# Mutating an antibody Fv against a Paenibacillus XRE family regulator

The target was an XRE family transcriptional regulator from Paenibacillus, possibly just one domain of the protein. The site was a mostly helical, largely polar surface near its N-terminus. All structures and outcomes here were computational predictions, and none came from an assay.

Target sequence: MTRIQFRLVEARKKNGLTPNQVSEATGIDMRTLSGLEKGVLRPDPEKLSKLAKLYEVSVDWLRGHINNPKTTLSEDEKAAANAITSYDLAAFLEQPFEHNGKPLNREAKKKLYVMAQLLLDQDD

Starting Fv: VH: EVQLVESGGGLVQPGGSLRLSCAASGFTVSDYAIHWVRQAPGKGLEWVAAIHLKYRLIYYADSVKGRFTISADTSKNTAYLQMNSLRAEDTAVYYCSRFDNKGTLDVWGQGTLVTVSS VL: DIQMTQSPSSLSASVGDRVTITCRASQDIDDELAWYQQKPGKAPKLLIYSATSLQSGVPSRFSGSRSGTDFTLTISSLQPEDFATYYCQQDYTDPLTFGQGTKVEIK

Backbone model:
Amino acid sequence: MTRIQFRLVEARKKNGLTPNQVSEATGIDMRTLSGLEKGVLRPDPEKLSKLAKLYEVSVDWLRGHINNPKTTLSEDEKAAANAITSYDLAAFLEQPFEHNGKPLNREAKKKLYVMAQLLLDQDD
Amino acid sequence: EVQLVESGGGLVQPGGSLRLSCAASGFTVSDYAIHWVRQAPGKGLEWVAAIHLKYRLIYYADSVKGRFTISADTSKNTAYLQMNSLRAEDTAVYYCSRFDNKGTLDVWGQGTLVTVSS
Amino acid sequence: DIQMTQSPSSLSASVGDRVTITCRASQDIDDELAWYQQKPGKAPKLLIYSATSLQSGVPSRFSGSRSGTDFTLTISSLQPEDFATYYCQQDYTDPLTFGQGTKVEIK
Repeated sequence: MTRIQFRLVEARKKNGLTPNQVSEATGIDMRTLSGLEKGVLRPDPEKLSKLAKLYEVSVDWLRGHINNPKTTLSEDEKAAANAITSYDLAAFLEQPFEHNGKPLNREAKKKLYVMAQLLLDQDD
Repeated sequence: EVQLVESGGGLVQPGGSLRLSCAASGFTVSDYAIHWVRQAPGKGLEWVAAIHLKYRLIYYADSVKGRFTISADTSKNTAYLQMNSLRAEDTAVYYCSRFDNKGTLDVWGQGTLVTVSS
Repeated sequence: DIQMTQSPSSLSASVGDRVTITCRASQDIDDELAWYQQKPGKAPKLLIYSATSLQSGVPSRFSGSRSGTDFTLTISSLQPEDFATYYCQQDYTDPLTFGQGTKVEIK
């Protein structure tokens, strides 16, 4: 499981930013930013949101909940939506869904799929 | 095969102007910060300016503020350093460099010489 | 601005010697420090980033270490191609600043 401080450092450096530049862009002071990147401080939701927006990654990725950093709508979310709207259970079951950091098993995926279909069928 | 190539150096009189170019290949100039670093003959390295187009961030050393302007043209994948009101102390080899995804200047050009002399 | 004080300004050494160069930051810069090698007429070459990480393609005889605001570049066994000038540089805050340089000469 990847710790948030390592993802914060990775994301900053991937965007070619110095700590000072992040501080100026987000209003987070340099000492706080250093503490977050060292893992000495825990980011509150507001700071985490500002950093995620600046780095163009999701908050869930920064927390280590998902492995794809660059989605406005995740590829997993797109694939799930397509599987649901096209009534393709097999495609849905092949998606690598996680909930609270745990992979969903096939039975959980089937239940989720059925519930999503029932909600969509209310309009049909 | 990431490369940076500087050009535009030469001899200029005090008070004159030059524009340096930093042509990038193997990466997109807007994705990284581009830095200019200079080295006077027989002296150490001195940071001059930086631009990060993605974040609209531009910084200058105090010694060049108000005289130098850094810019970039994404269609030509090139960064520029416009140097105005040149002084003898601006005489140096000017390098451009990329601030990479490891958080440091990893790729440097070979430099272009600017000589400011009467 | 963060001042980087590099020492010594020059040193003489023989092939095979262990060489140590020190750089002190005027304030805490975390591990945001790089080491460069420069040969006459050439651009600087990155050796070490993030204080201790070896750049790809750089020989393992080069290493970096940190103790607080003191940073050290070590060459464990000096080779003929290592005679050059070495610079530290902080990338913690703008303006980026360099040490004054250390010239390593053959004895």

Numbering is sequential along each chain rather than following an antibody scheme. Binder residues carry a VH or VL label, and unlabelled residues belong to the target.

At the start, CDR-H2 lay along N15, L17, Q21 and E24 and reached L54 and E56, while CDR-H3 touched K14, G16 and T18. CDR-L3 covered P19, N20, Q21 and M30. The acidic CDR-L1 met R12, K13, S34 and K38, and CDR-L2 also reached K13. Each trial was built on and compared with the reference, meaning the best design so far.

## Trial 1: VH F to L at position 99, VH K to D at position 102

In CDR-H3, VH F99 packed against G16 and T18, and VH K102 grazed K13. The double mutant was predicted to bind more loosely than the reference and was dropped. It could not be placed reliably on the target. Leucine may have covered the exposed backbone at G16 less well than a flat ring, but the charge reversal could also have been responsible.

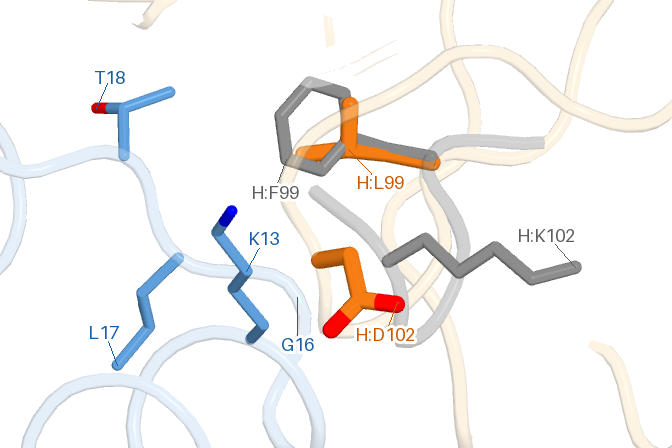
VH F to L at position 99 and K to D at position 102, overlaid on the reference pose near K13, G16 and T18, with old side chains gray, new ones orange and target residues blue. Dashes in these pictures mark polar contacts in a single prediction; a bond that most other predictions lack is treated as absent in the text.

## Trial 2: VL Y to W at position 92, VL D to T at position 94

In CDR-L3, VL Y92 rested on P19 and M30 and made a backbone hydrogen bond with N20, while VL D94 hydrogen-bonded to Q21. With both mutations in place, the modelled binder outbound the reference and replaced it.

VL W92 kept the tyrosine's contacts. VL T94 still bonded to Q21 and added a backbone bond to N20. VL E32 gained packing on P19 but lost its salt bridge to K13, and VL D28 lost its bridge to K38. The larger ring plausibly suited the nonpolar P19 and M30 patch, though either mutation could have supplied the gain.

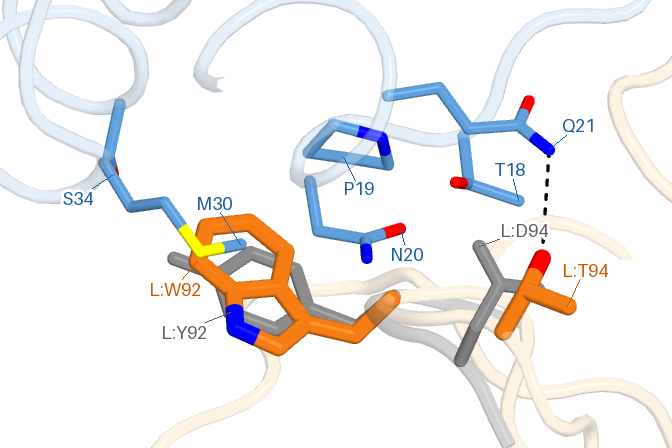
VL Y to W at position 92 and D to T at position 94, with P19, N20, Q21 and M30.

## Trial 3: VH Y to T at position 59

VH Y59, in CDR-H2, packed on Q21 in this reference. Under the mutation, predicted binding was better, and the threonine was carried forward. The shorter side chain made no lasting contact with the target, so the contacts did not explain the gain.

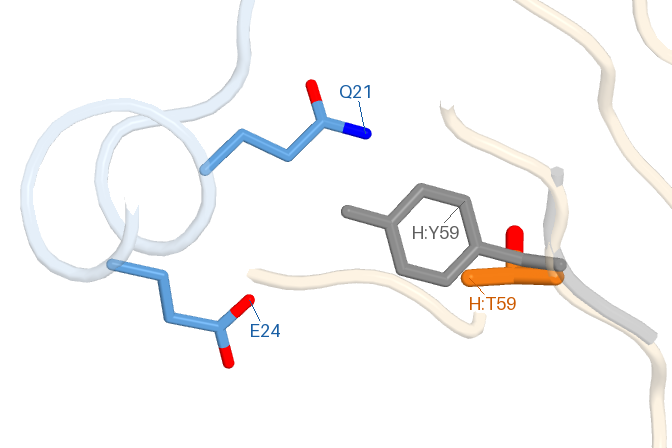
VH Y to T at position 59, with Q21 and E24.

## Trial 4: VH Y to M at position 32, VL T to S at position 94

VH Y32, in CDR-H1, only brushed K14, and VL T94 bonded to N20 through its backbone. The pair seemed to hurt predicted binding badly and was discarded. No dependable bound structure emerged. Serine could in principle have made the same backbone bond, so lost support for either loop was a possible cause.

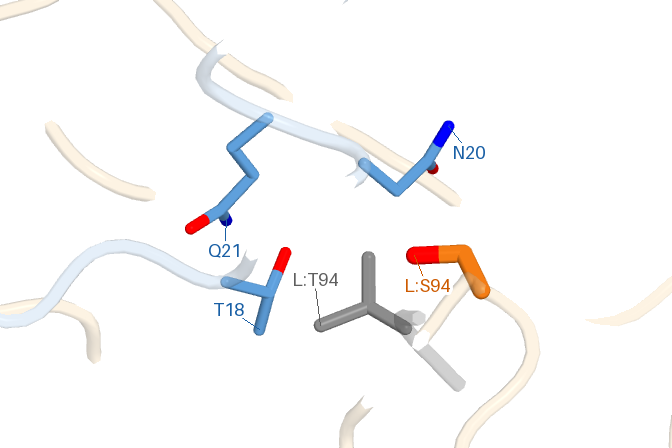
VL T to S at position 94, with T18, N20 and Q21.

## Trial 5: VH D to N at position 100, VL T to E at position 94

VH D100, in CDR-H3, sat at the fringe of K13, and VL T94 still had its backbone bond to N20. This binder was predicted to be tighter and became the reference.

VL E94 hydrogen-bonded to T18, N20 and Q21 and packed on T18 and Q21. VH N100 only skimmed K13 and G16. Elsewhere, VH N101 regained packing on K14, and VL E32 recovered its salt bridge to K13. Glutamate's reach and hydrogen-bond acceptors probably suited this cluster of donors, although its effect was not separated from the asparagine's.

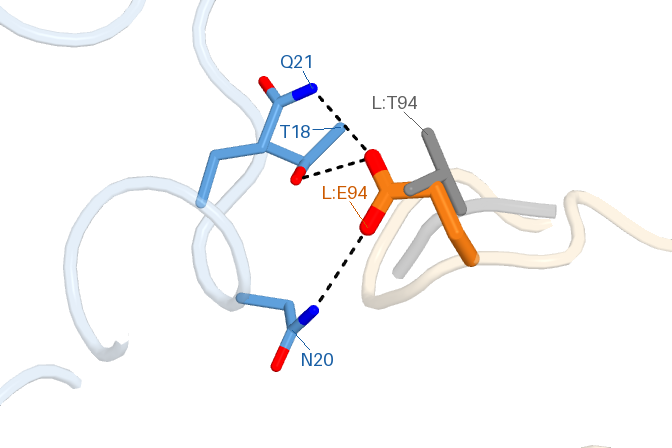
VL T to E at position 94, with T18, N20 and Q21.

## Trial 6: VH L to D at position 57, VH N to E at position 101

VH L57, in CDR-H2, lay against Q21, and VH N101 against K14. With the acidic replacements in place, the binder was predicted to fall far short of the reference, which was kept. Its position on the target was uncertain. Aspartate may have put a charge where nonpolar packing was needed, and any attraction between VH E101 and K14 did not rescue the pair.

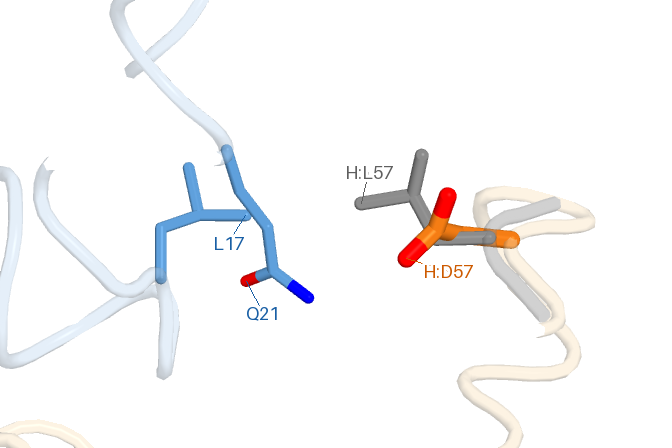
VH L to D at position 57, overlaid on the reference pose near L17 and Q21.

## Trial 7: VH G to Y at position 103

VH G103, in CDR-H3, made only glancing contact with K13. Under this mutation alone, computed binding was far worse, so the glycine stayed. No trustworthy binding geometry was found. There may have been no room for a ring, or the loop may have needed backbone angles that glycine adopts most easily.

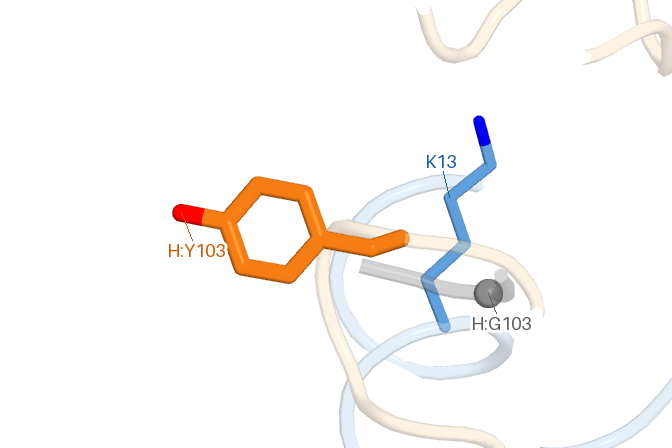
VH G to Y at position 103, overlaid on the reference pose near K13.

## Trial 8: VH T to Y at position 59, VL E to L at position 32

VH T59 had no stable target partner. VL E32, in CDR-L1, formed salt bridges with R12 and K13 and packed on P19. The mutations seemed to help predicted binding, and both entered the reference.

The restored VH Y59 packed on Q21 and E24 and hydrogen-bonded to E24. VL L32 gave up the salt bridges but stayed on P19. R31 joined the interface, pairing with VL D28 and VL D30 and packing against VL W92, while VL T93 lost its hydrogen bond to N20. The new contacts may have outweighed those lost. Since removing the same tyrosine had been favored in trial 3, its value possibly depended on the surrounding design.

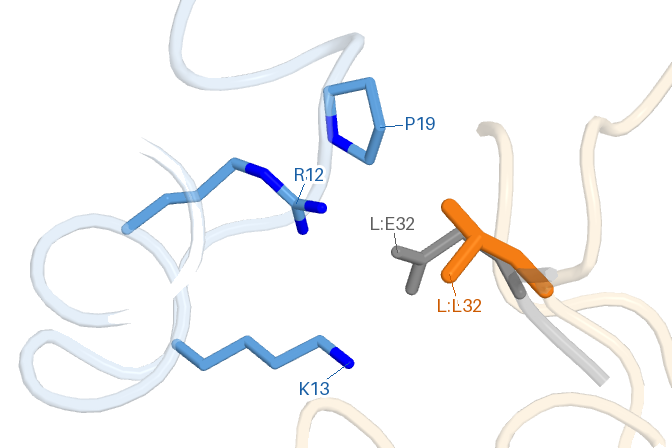
VL E to L at position 32, with R12, K13 and P19.

## Trial 9: VH H to Y at position 52, VL L to E at position 32

VH H52, in CDR-H2, hydrogen-bonded to the backbone of N15, and VL L32 rested on P19. The variant was predicted to be about on par with the reference and was not adopted.

VH Y52 preserved the backbone bond and added packing on L17, while VH Y55 stopped packing on N15. VL E32 restored the bridges to R12 and K13 and still touched P19. Both replacements may have been even trades, or their effects may have cancelled.

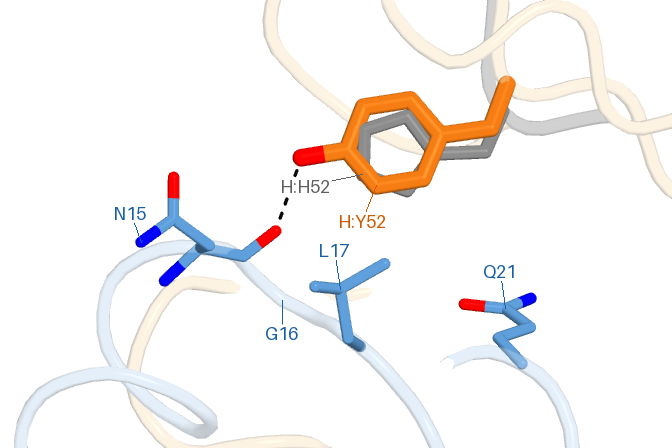
VH H to Y at position 52, with N15, G16, L17 and Q21.

## Trial 10: VH L to Q at position 57, VL S to R at position 50

VH L57 packed on Q21, and VL S50, in CDR-L2, hydrogen-bonded to K13. With these mutations, the modelled binder underperformed the reference by a wide margin and was set aside. It had no well-defined placement. Arginine beside K13 would plausibly have been repelled, and glutamine may have been a poor substitute for leucine's packing.

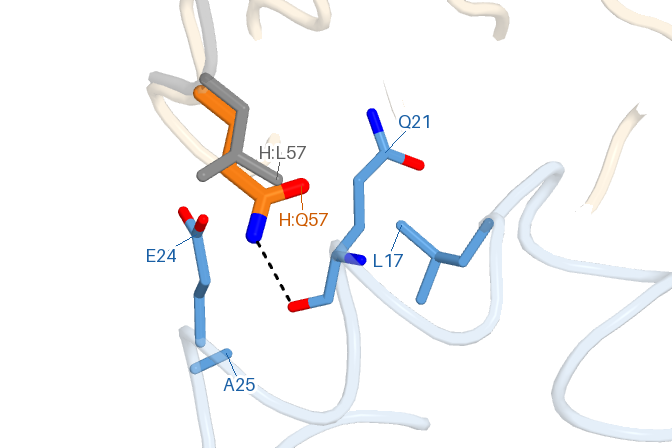
VH L to Q at position 57, with L17, Q21 and E24.

## Trial 11: VL S to D at position 50, VL W to D at position 92

VL S50 bonded to K13, and VL W92 by now spanned P19, M30, R31 and S34. Under the two aspartates, predicted binding was far worse, and neither was kept.

VL D50 did form a salt bridge with K13, but VL D92 made only a backbone bond with N20. VL D28 and VL D30 both lost R31, and VL D28 paired with K38 instead. Losing the ring's broad packing probably cost more than the new charge pairs returned.

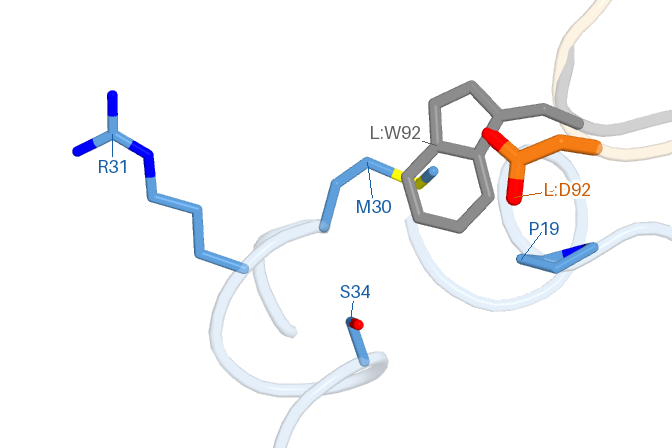
VL W to D at position 92, with P19, M30, R31 and S34.

## Trial 12: VH Y to S at position 59, VL W to E at position 92

VH Y59 engaged Q21 and E24, while VL W92 covered the patch around P19 and M30. The pair seemed to hurt computed binding severely, so the reference stood. The complex could not be modelled with confidence. An acid again replaced the tryptophan, which made it the likelier cause, though the tyrosine's loss may have contributed.

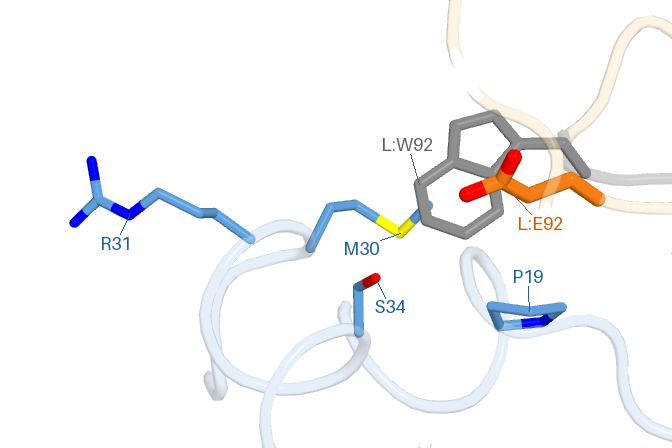
VL W to E at position 92, with P19, M30, R31 and S34.

## Trial 13: VH H to A at position 52, VL L to Y at position 32

VH H52 bonded to the N15 backbone, and VL L32 sat on P19. This binder was predicted to be far looser than the reference and was not kept.

The Fv shifted on the target. VH A52 merely packed on N15, while VL Y32 packed on P19 and S34 and bonded to E37. VH Y32 and VH A33 gained contact with K14, and VH F99 with K13. However, VH K54 and VH Y55 lost their hydrogen bonds to N15, and VH K54 its bridge to E56. Either the missing histidine bond or the bulkier VL residue could have dislodged CDR-H2.

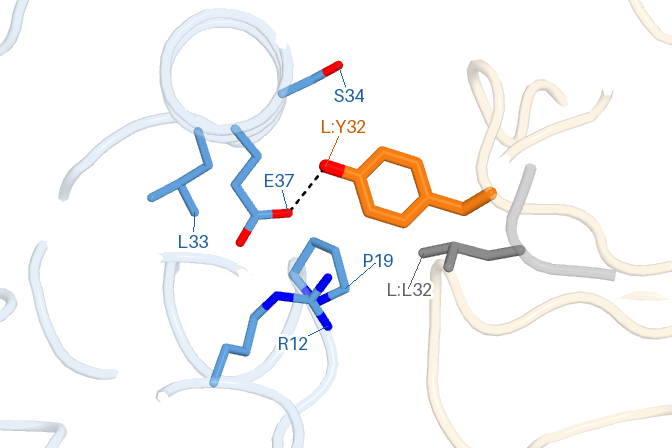
VL L to Y at position 32, with R12, P19, S34 and E37.

## Trial 14: VH H to Y at position 52, VL E to R at position 94

VH H52 held the N15 backbone, and VL E94 bonded to T18, N20 and Q21. With both replaced, the binder was predicted to trail the reference by far, and it was dropped. Its docking was unreliable. VH Y52 had been tolerated in trial 9, so suspicion fell on arginine, which could not accept hydrogen bonds as glutamate had.

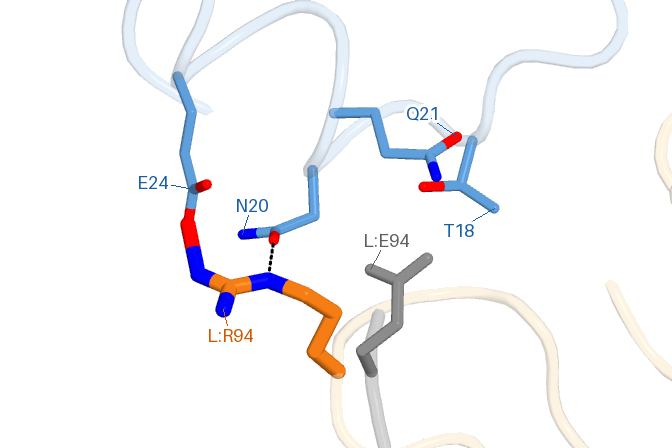
VL E to R at position 94, with T18, N20, Q21 and E24.

## Trial 15: VH Y to G at position 59, VL D to T at position 91

VH Y59 lay on Q21 and E24, and VL D91, in CDR-L3, lightly touched T18 and P19. Under these mutations, modelled binding was much worse, and the reference remained. No convincing complex resulted. Glycine may have loosened CDR-H2 as well as removing contacts, or VL D91 may have helped shape its own loop.

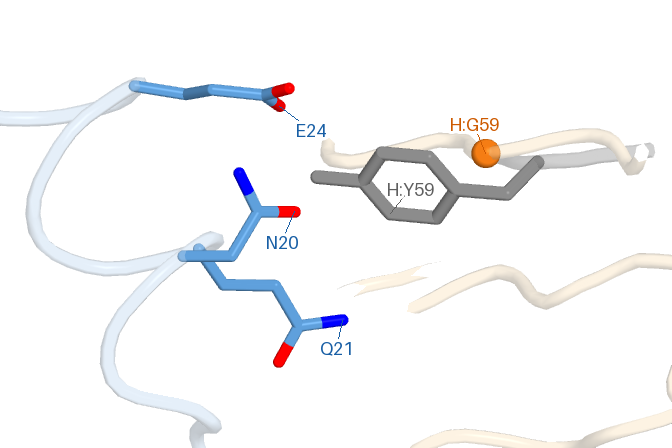
VH Y to G at position 59, with N20, Q21 and E24.

## Trial 16: VH L to I at position 57, VL E to M at position 94

VH L57 leaned on Q21, which VL E94 also engaged along with T18 and N20. The pair seemed to damage predicted binding heavily and was not retained. The binding mode was left unresolved. Methionine offered glutamate's length without its carboxylate, probably leaving polar partners unsatisfied, though isoleucine's branching may also have fitted poorly.

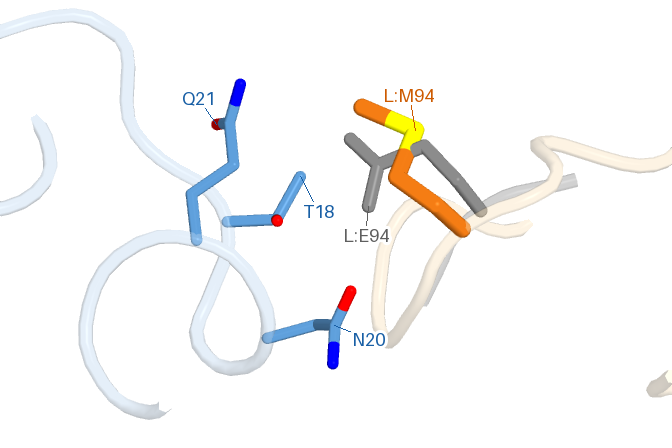
VL E to M at position 94, with T18, N20 and Q21.

## Trial 17: VH G to R at position 103, VL T to N at position 93

VH G103 lay just within reach of K13, and VL T93, in CDR-L3, packed on N20. The variant was predicted to be far looser, leaving the reference unchanged. It found no secure seat on the target. As in trial 7, a large side chain replaced the glycine, this time bringing positive charge near K13. The asparagine's share could not be separated.

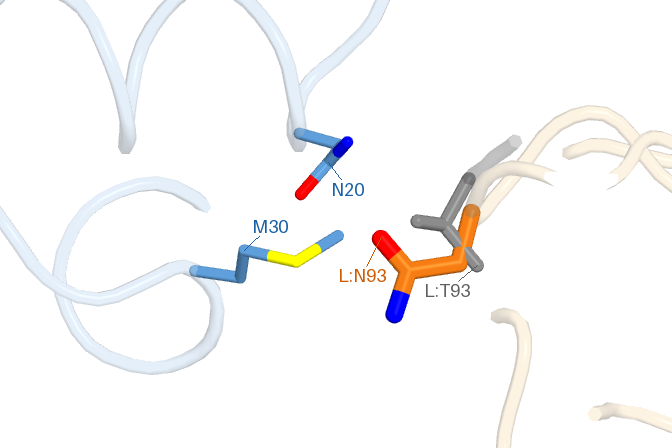
VL T to N at position 93, overlaid on the reference pose near N20 and M30.

## The final design

The best design came from trial 8. It was predicted to bind far better than the start, with a confidently modelled interface. Its net mutations were D to N at position 100 in VH and, in VL, E to L at position 32, Y to W at position 92 and D to E at position 94.

Final Fv: VH: EVQLVESGGGLVQPGGSLRLSCAASGFTVSDYAIHWVRQAPGKGLEWVAAIHLKYRLIYYADSVKGRFTISADTSKNTAYLQMNSLRAEDTAVYYCSRFNNKGTLDVWGQGTLVTVSS VL: DIQMTQSPSSLSASVGDRVTITCRASQDIDDLLAWYQQKPGKAPKLLIYSATSLQSGVPSRFSGSRSGTDFTLTISSLQPEDFATYYCQQDWTEPLTFGQGTKVEIK

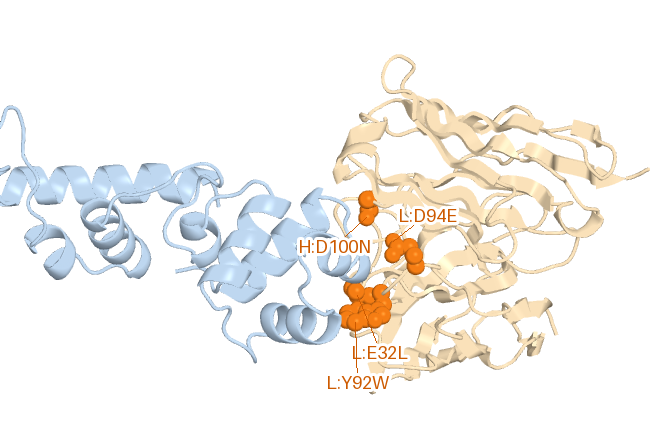
The whole final complex, with the target pale blue, the binder pale orange and side chains that differ from the start as orange spheres.

## What the predictions favored for this target

The predictions favored a large aromatic at VL 92 over P19, M30 and R31, and glutamate at VL 94 among T18, N20 and Q21. The best design also had acids at VL 28 and VL 30 facing R31, the latter reaching K38 too. Leucine and glutamate both appeared workable at VL 32, where each packed on P19.

In VH, the favored arrangement held N15 with hydrogen bonds from H52, K54 and Y55, with VH K54 also pairing with E56. It kept VH L57 on Q21, VH F99 over G16 and T18, and glycine at VH 103. Tyrosine appeared acceptable at VH 52, and its value at VH 59 seemed to depend on context.

The predictions argued against bulk at VH 103, acids at VL 92, arginine or methionine at VL 94, and arginine near K13. Most of these lessons came from paired mutations and remain inferences. Overall, broad packing and well-placed hydrogen bonds seemed a better guide to predicted binding than added salt bridges.